The target is a GNAT-family acetyltransferase from Bacillota, or possibly one domain of it: MEVCVKLSAENIFTTHKLKDQEIYLCLIQTTEEQPEKEWLPAYHFHICLLDGRKIGECNLRVGHNDKTYLGGNIGYQIDENFRGHHYAAKACKLLFVLAREHELGYLIITCEPNNIASLRTCERLGGTLLEIADIPEISDMYQVGKRKVNIYRFVL

The starting design is a 94-residue minibinder: GEEDLAGRSFEEIVALLTEAIRRRDAERFVRLLPGLRSLSVERVRAILAEAFDRPQRDENVVDRRIQKAAFDFLVSVLGRDGNLPLDFNFNVDD

The two are predicted to dock like this:
């Protein structure tokens, strides 16, 4: 039996303090689990500079299953004009705080072997490379041309 | 969209997308995507999977800009039916 954390009014942790000296995470939406689809509950954020400008997006899927093993617990995108400042790593560190509050124990982040920027982000965050896995044809990842992923684990 | 793909066969659509992928022509790929909006989600998924698979069978490296465009498009198609994001994350932080 897989343990899933529901994101309801009763168990949503405050996200007001997800901030460092350069950025903060602005909660846009939470999504509920859908066990029949193996979708875990998730937080979705904008990444913002302290002056309020949006510079990207990130998310945290709360739980562990085969989908988060291949696709990761954390996703991020940094808008093109704001790249090169390690903002993805900074956002991930803030998401680690939230993940610890949920007592997740560990997180997965994945990236294709040719995504050098994300590989550097995972290394900067101190991830352990577990394997390079083939993506099965039934995965949505396959449908956008992904064929292999590095699977990084982060012990919280 | 700039091109009407709704009346074309699976093979014709795949061939157009495959050619853009092989040439690493992200602008052409992006211009083709709106023509897929009239198709079912299942058909869009099948078309994209095959279009990406053919260049990679020839060992072509797929341009990350093209993968991102496909990802963004699938998210938009899934959202129109009340569906939520894809079952994976697409990480971009150059």
């Amino acid at each position: 039996m897989e343990v899933c954390v529901k994101l309801s009014a009763e168990n949503i942790f405050t996200t007001h303090k997800l901030k460092d000296q350069e950025i903060y995470l602005c909660l846009i939406q939470t999504t509920e689990e859908q066990p029949e689809k193996e979708w875990l509950p998730a937080y979705h954020f904008h990444i913002c500079l302290l002056d309020g400008r949006k510079i990207g997006e990130c998310n945290l899927r709360v739980g562990h299953n085969d989908k988060t093993y291949l696709g990761g617990n954390i996703g991020y995108q940094i808008d093109e004009n704001f790249r090169g400042h390690h903002y993805a790593a900074k956002a991930c560190k803030l998401l680690f705080v939230l993940a610890r509050e949920h007592e997740l124990g560990y997180l997965i982040i994945t990236c294709e072997p040719n995504n050098i920027a994300s590989l550097r982000t995972c290394e900067r965050l101190g991830g352990t490379l577990l394997e390079i896995a083939d993506i099965p044809e039934i995965s949505d990842m396959y449908q956008v041309g992904k064929r292999k992923v590095n699977i990084y684990r982060f012990v919280l | 969209g700039e091109e009407d793909l709704a009346g074309r066969s699976f093979e014709e659509i795949v061939a157009l997308l495959t050619e853009a992928i092989r040439r690493r022509d992200a602008e052409r790929f992006v211009r083709l995507l709106p023509g897929l909006r009239s198709l079912s989600v299942e058909r869009v998924r099948a078309i994209l999977a095959e279009a990406f698979d053919r260049p990679q069978r020839d060992e072509n490296v797929v341009d990350r800009r093209i993968q991102k465009a496909a990802f963004d498009f699938l998210v938009s198609v899934l959202g129109r039916d009340g569906n939520l994001p894809l079952d994976f994350n697409f990480n971009v932080d150059d």

The site includes the target's segment from Asp140 to Arg147, a strand from Ile74 to Ile78, and residues around Asn115. The binder's third helix lies along the first of these, its fourth helix reaches Gln77, Glu112 and Val144, and its C-terminal tail, residues 84 to 94, extends across the site and pairs with the strand. The structures and outcomes described here are computed predictions and have not been verified by measurement. Each variant is compared with the parent sequence, the best design up to that point. Mutated residues always belong to the binder.

## Variant 1: F52I

Phe52, in the third helix, rests against the target's Val144 and Gly145. Due to F52I, the predicted interaction is undermined, and the parent sequence stays.

The model finds no reliable placement for this variant, so its contacts cannot be read. Isoleucine is still hydrophobic, but it is shorter and β-branched, and probably cannot cover this surface as a flat ring does.

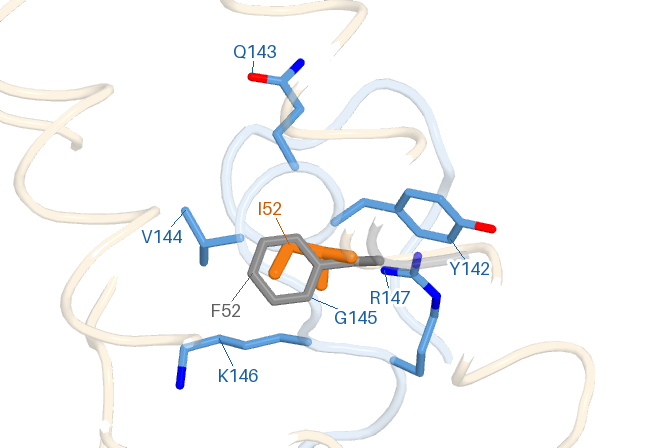
F52I, with the variant laid onto the parent's pose near target residues Tyr142 to Arg147; the old side chain is gray, the new one orange and the target's residues blue. Here and below, any dashes link polar atoms that lie close in one sampled model; the text counts only contacts that most of the models share.

## Variant 2: V92M

Val92, in the tail, forms main-chain hydrogen bonds with the target's Tyr76 and Ile78. Applied to the parent sequence, V92M is predicted to favor binding, and it is carried forward.

Met92 keeps these bonds and also lies against the target's Gln77, although the binder's Asp87 loses its packing with Asp140. The longer, flexible side chain likely adds contact without disturbing the strand pairing.

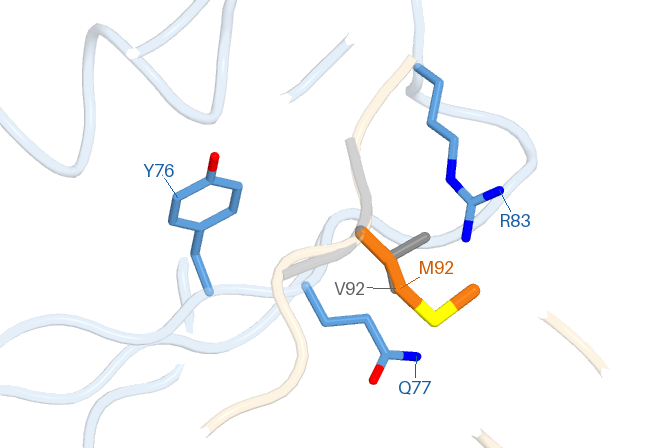
V92M, with the target's Tyr76, Gln77 and Arg83.

## Variant 3: N89S/D93G

Asn89 hydrogen-bonds to the target's Asn59 and Arg61 and sits against Ile74 and Gly75. Asp93 lies among the target's Tyr76, Ile78, Ala88 and Ala117, with hydrogen bonds to Ser118 and Thr121. Against the target, N89S/D93G makes for a better predicted binder, and both mutations are kept.

Ser89 pairs its main chain with the target's Gly71, while Gly93 only grazes its surroundings. Elsewhere, the binder's Phe52 gains contact with Gln143, and its Asp87 with Asp140. Removing a carboxylate from a largely nonpolar recess may help, but neither mutation is tested alone.

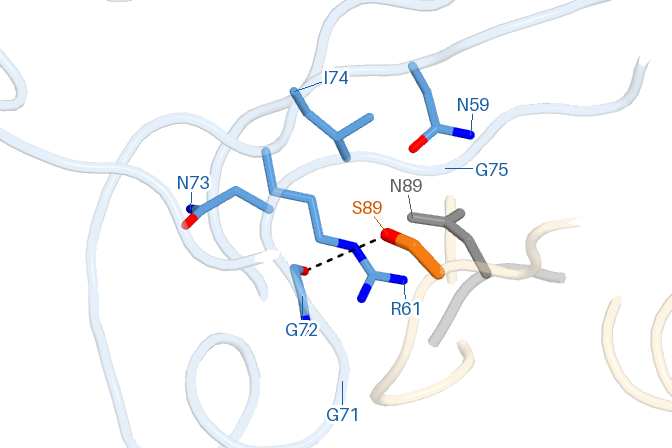
N89S, with the target's Asn59, Arg61 and Gly71 to Gly75.

## Variant 4: L48D

Leu48, in the third helix, leans on the target's Gln143. Due to L48D, the modelled interaction is severely undermined, and the mutation is dropped.

No dependable complex emerges. Aspartate puts a charge where a hydrophobic group was and is poorer at forming helices, so the damage may be to the binder's fold as well as the interface.

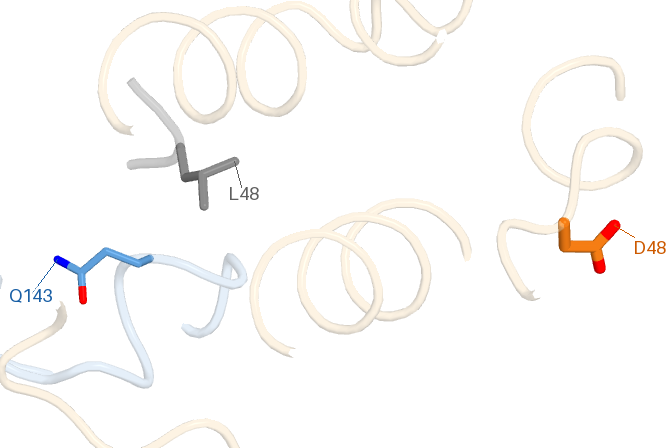
L48D, with the variant laid onto the parent's pose beside the target's Gln143.

## Variant 5: D87T

Asp87, in the tail, forms a salt bridge with the target's Lys67 and hydrogen bonds with Ser139 and Asp140, whose negative charge lies close to its own. Applied to the parent sequence, D87T is roughly binding-neutral in the model, so Asp87 remains.

Thr87 retains only the packing against Lys67. Losing the favorable polar contacts may be offset by relief of the repulsion from Asp140.

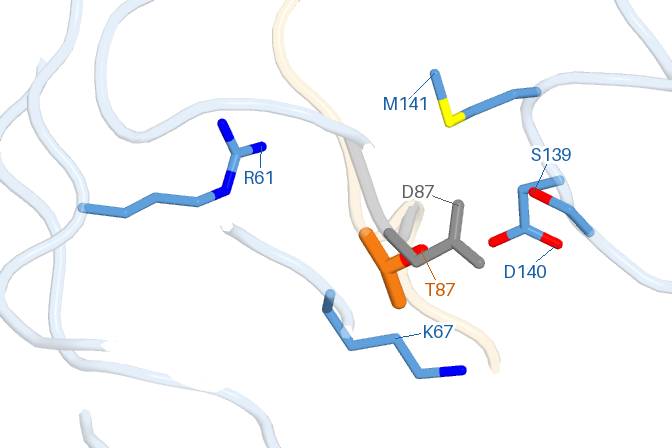
D87T, with the target's Arg61, Lys67, Ser139, Asp140 and Met141.

## Variant 6: F90N

Phe90 pairs its main chain with the target's Tyr76 and lays its ring against Lys146. Against the target, F90N makes for a much worse predicted binder and is discarded.

Asn90 scarcely reaches Lys146, and the strand bond is gone. The binder's Phe52 and Asp87 also lose contacts with Gln143 and Asp140, respectively. An aromatic ring suits the long aliphatic stem of lysine and probably anchors the tail in a way that a small amide cannot.

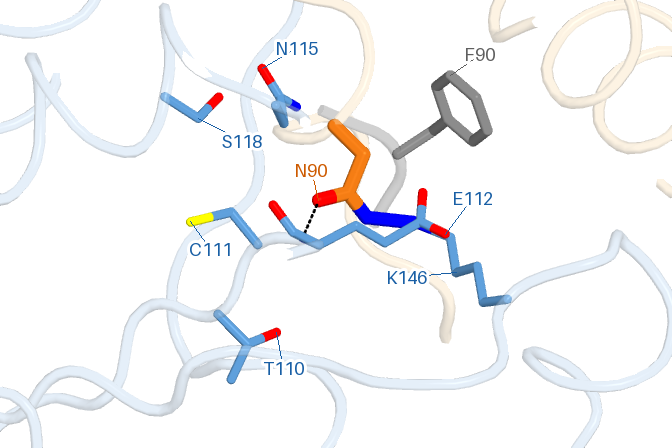
F90N, with the old binder laid onto the new pose near the target's Thr110, Cys111, Glu112, Asn115, Ser118 and Lys146.

## Variant 7: R45M/K68E

Arg45, in the third helix, forms a salt bridge with the target's Asp140 and hydrogen-bonds to Gln143. Lys68, in the fourth, hydrogen-bonds to the target's Gln77. Due to R45M/K68E, the computed interaction is greatly weakened, and neither mutation is kept.

The model cannot dock this variant with any certainty. Methionine cannot form the salt bridge, and glutamate reverses the charge at position 68. Either change, or both, could be responsible.

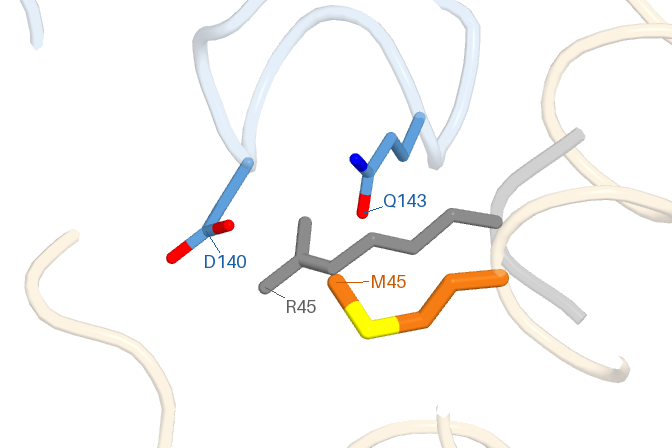
R45M, with the target's Asp140 and Gln143.

## Variant 8: N83Q/G93L

Asn83 sits against the target's Thr31 and Trp39, while Gly93 lightly brushes Tyr76, Ile78, Arg83, Ala88 and Ala117. Applied to the parent sequence, N83Q/G93L is expected to disfavor binding, and the pair is dropped.

Gln83 hydrogen-bonds to the target's Gln34, and Leu93 fills the nonpolar recess. However, the binder's Leu86 and Asp94 lose main-chain bonds to Arg61 and His86, respectively. Filling the recess may displace the rest of the tail, though the effect cannot be separated from that of N83Q.

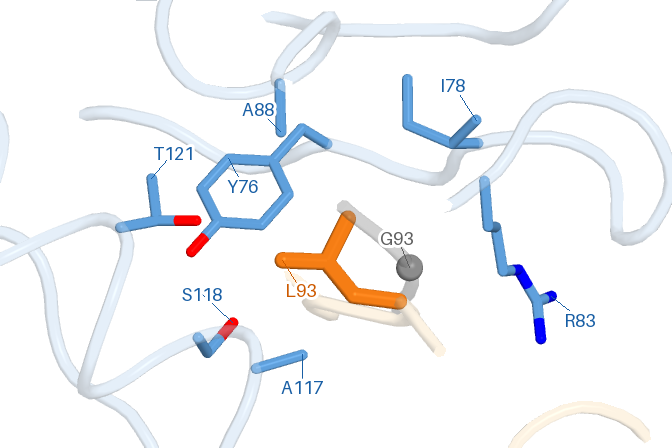
G93L, with the target's Tyr76, Ile78, Arg83, Ala88, Ala117, Ser118 and Thr121.

## Variant 9: F88R

Phe88 nestles among the target's Gly71, Asp140, Met141, Val144 and Lys146, and its main chain hydrogen-bonds to Arg61. Against the target, F88R makes for a far worse binder in the model, and Phe88 stays.

The variant has no trustworthy predicted position. Although Asp140 might seem to invite a cation, the pocket is partly hydrophobic and bordered by Arg61 and Lys146, so a buried positive charge is probably costly.

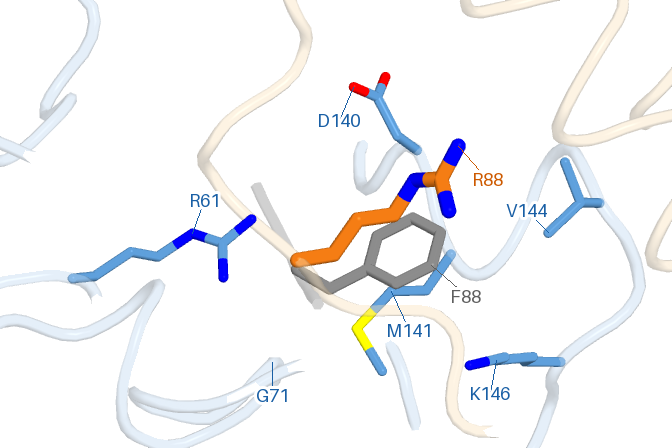
F88R, with the target's Arg61, Gly71, Asp140, Met141, Val144 and Lys146.

## Variant 10: A49L

Ala49, in the third helix, touches the target's Tyr142, and its main chain hydrogen-bonds to Arg147. With A49L, the predicted interaction is essentially undisturbed, and the parent sequence is retained.

Leu49 still meets Tyr142, but lacks the bond to Arg147 and finds no new partner. The position seems to have room for extra bulk without rewarding it.

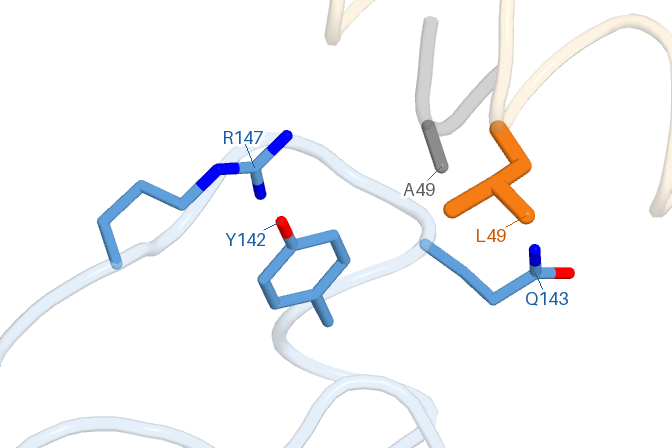
A49L, with the target's Tyr142, Gln143 and Arg147.

## Variant 11: F71Y

Phe71, in the fourth helix, makes only glancing contact with the target's Val144. Applied to the parent sequence, F71Y favors predicted binding and is carried forward.

Tyr71 just skims the target's Gln77 and Val144. A hydroxyl may suit a partly exposed edge of the interface, but the contacts do not explain the gain.

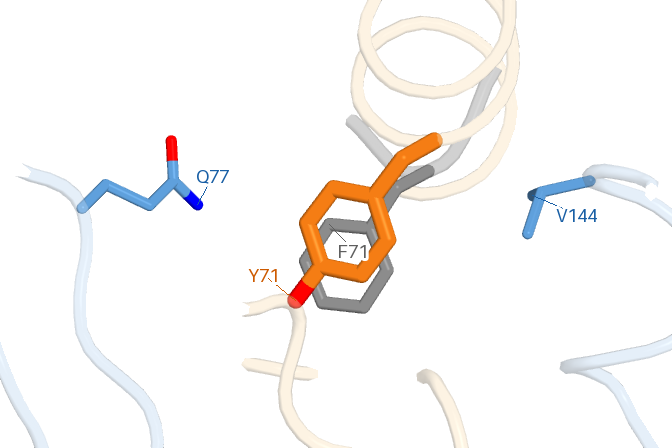
F71Y, with the target's Gln77 and Val144.

## Variant 12: R64Q/N91V

Arg64, in the fourth helix, forms a salt bridge with the target's Glu112, hydrogen-bonds to Asn114 and touches Asn115, but lies near the like charge of Lys146. Asn91 hydrogen-bonds to the main chain of the target's Tyr76 and Thr110. Against the target, R64Q/N91V makes for a better predicted binder, which becomes the parent sequence.

Gln64 all but withdraws from the interface. Val91 fits against the target's Gly75, Tyr76 and Cys111 and keeps a main-chain bond to Asn115. Valine suits an extended chain and a nonpolar niche, while glutamine removes a possible repulsion. Either could account for the gain.

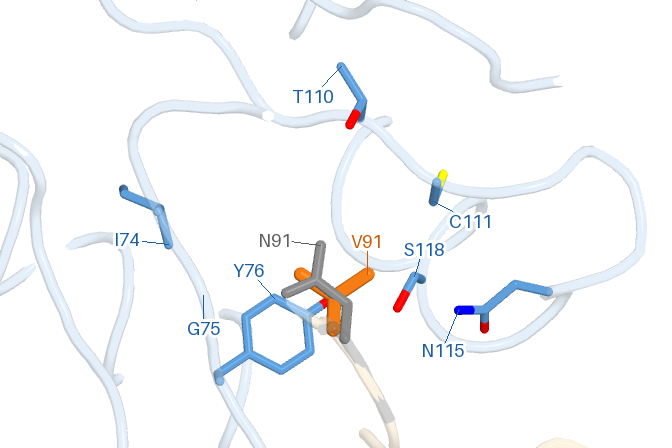
N91V, with the target's Ile74, Gly75, Tyr76, Thr110, Cys111, Asn115 and Ser118.

## Variant 13: F88Y

Phe88 still occupies the pocket formed by the target's Gly71, Asp140, Met141, Val144 and Lys146. Due to F88Y, the modelled interaction is undermined, and the mutation is not kept.

Tyr88 holds most of these contacts but loses Val144, and the binder's Phe52 parts from Gln143. New contacts elsewhere, including a salt bridge from the binder's Lys68 to Glu57, do not compensate. Together with F88R, this suggests a pocket that resists added length or polarity.

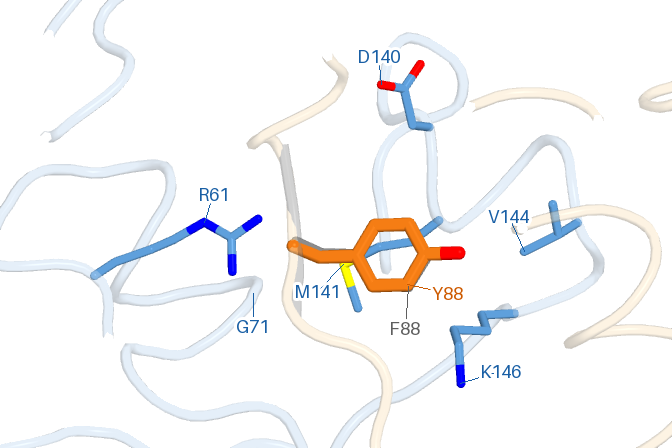
F88Y, with the target's Arg61, Gly71, Asp140, Met141, Val144 and Lys146.

## Variant 14: D53S

Asp53, in the third helix, hydrogen-bonds to the target's Tyr142 and forms a salt bridge with Arg147. Applied to the parent sequence, D53S is predicted to disfavor binding strongly, so Asp53 stays.

Ser53 loses both partners and only grazes Asn114. The binder's Phe52 and Gln56 also lose their contacts with Gln143 and Gly145, respectively. The carboxylate probably holds this helix in register, which a short, neutral serine cannot do.

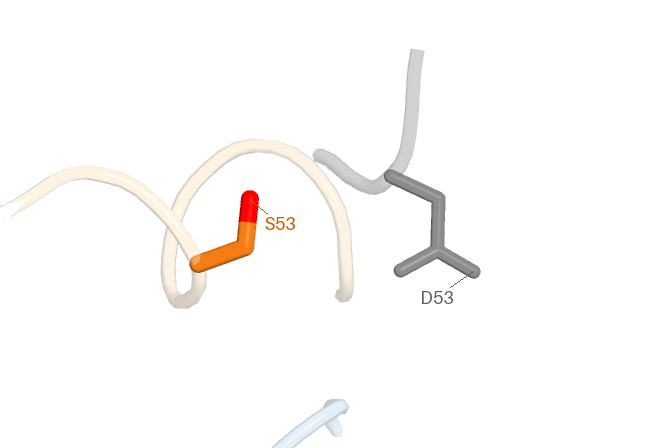
D53S, with the old binder laid onto the new pose and no target residue close enough to be drawn.

## Variant 15: A49V

Ala49 rests against the target's Tyr142. Against the target, A49V makes for an essentially unchanged binder in the model, and alanine is retained.

Val49 touches both Tyr142 and Gln143. As with leucine, the added nonpolar bulk appears to be tolerated without benefit.

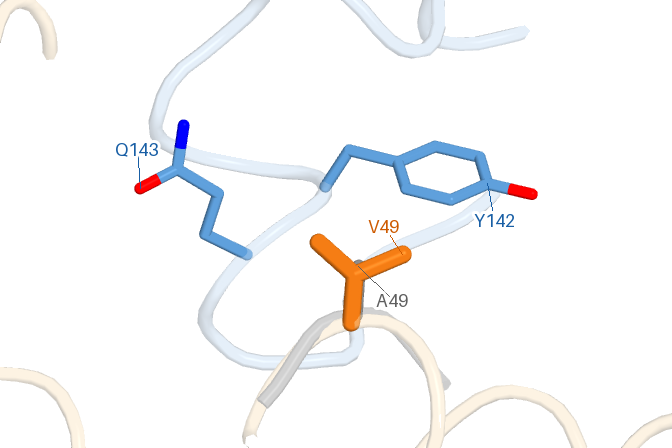
A49V, with the target's Tyr142 and Gln143.

## The final design and what the target wants

The best design is variant 12, which carries R64Q/F71Y/N89S/N91V/M92 substitutions, the last being V92M, together with D93G. It is predicted to bind far better than the starting design, and its interface is modelled with confidence.

Its sequence is: GEEDLAGRSFEEIVALLTEAIRRRDAERFVRLLPGLRSLSVERVRAILAEAFDRPQRDENVVDQRIQKAAYDFLVSVLGRDGNLPLDFSFVMGD

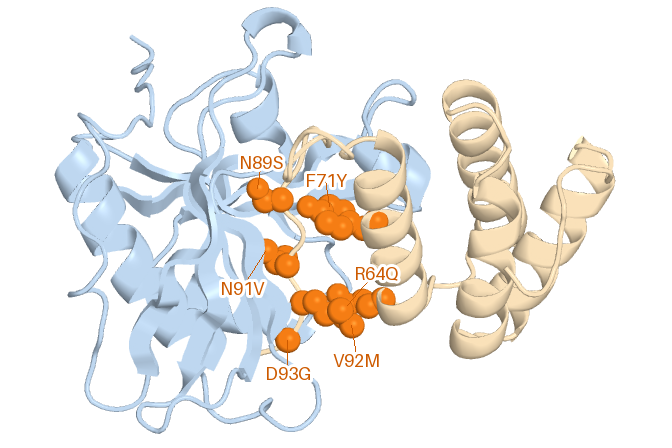
The whole final complex, with the target pale blue, the binder pale orange and the side chains that differ from the start as orange spheres.

On the binder's third helix, the predictions favor an aromatic ring at position 52 over the target's Val144 and Gly145, an acid at 53 facing Tyr142 and Arg147, and leucine over aspartate at 48. Arg45 and Lys68 are best kept, although they are only tested together. Position 49 accepts alanine, valine or leucine.

In the tail, the predictions favor phenylalanine at 88, in the pocket by the target's Met141 and Val144, and at 90, against Lys146. They also favor methionine at 92, where the main chain pairs with Tyr76 and Ile78, while 87 tolerates threonine. Tyrosine is preferred at 71 in the fourth helix. Ser89 with Gly93, and Gln64 with Val91, are supported only as pairs.

The changes to avoid, by these predictions, are adding charge or a hydroxyl at 88, replacing the rings at 52 or 90 with smaller side chains, introducing an acid at 48, and removing the acid at 53.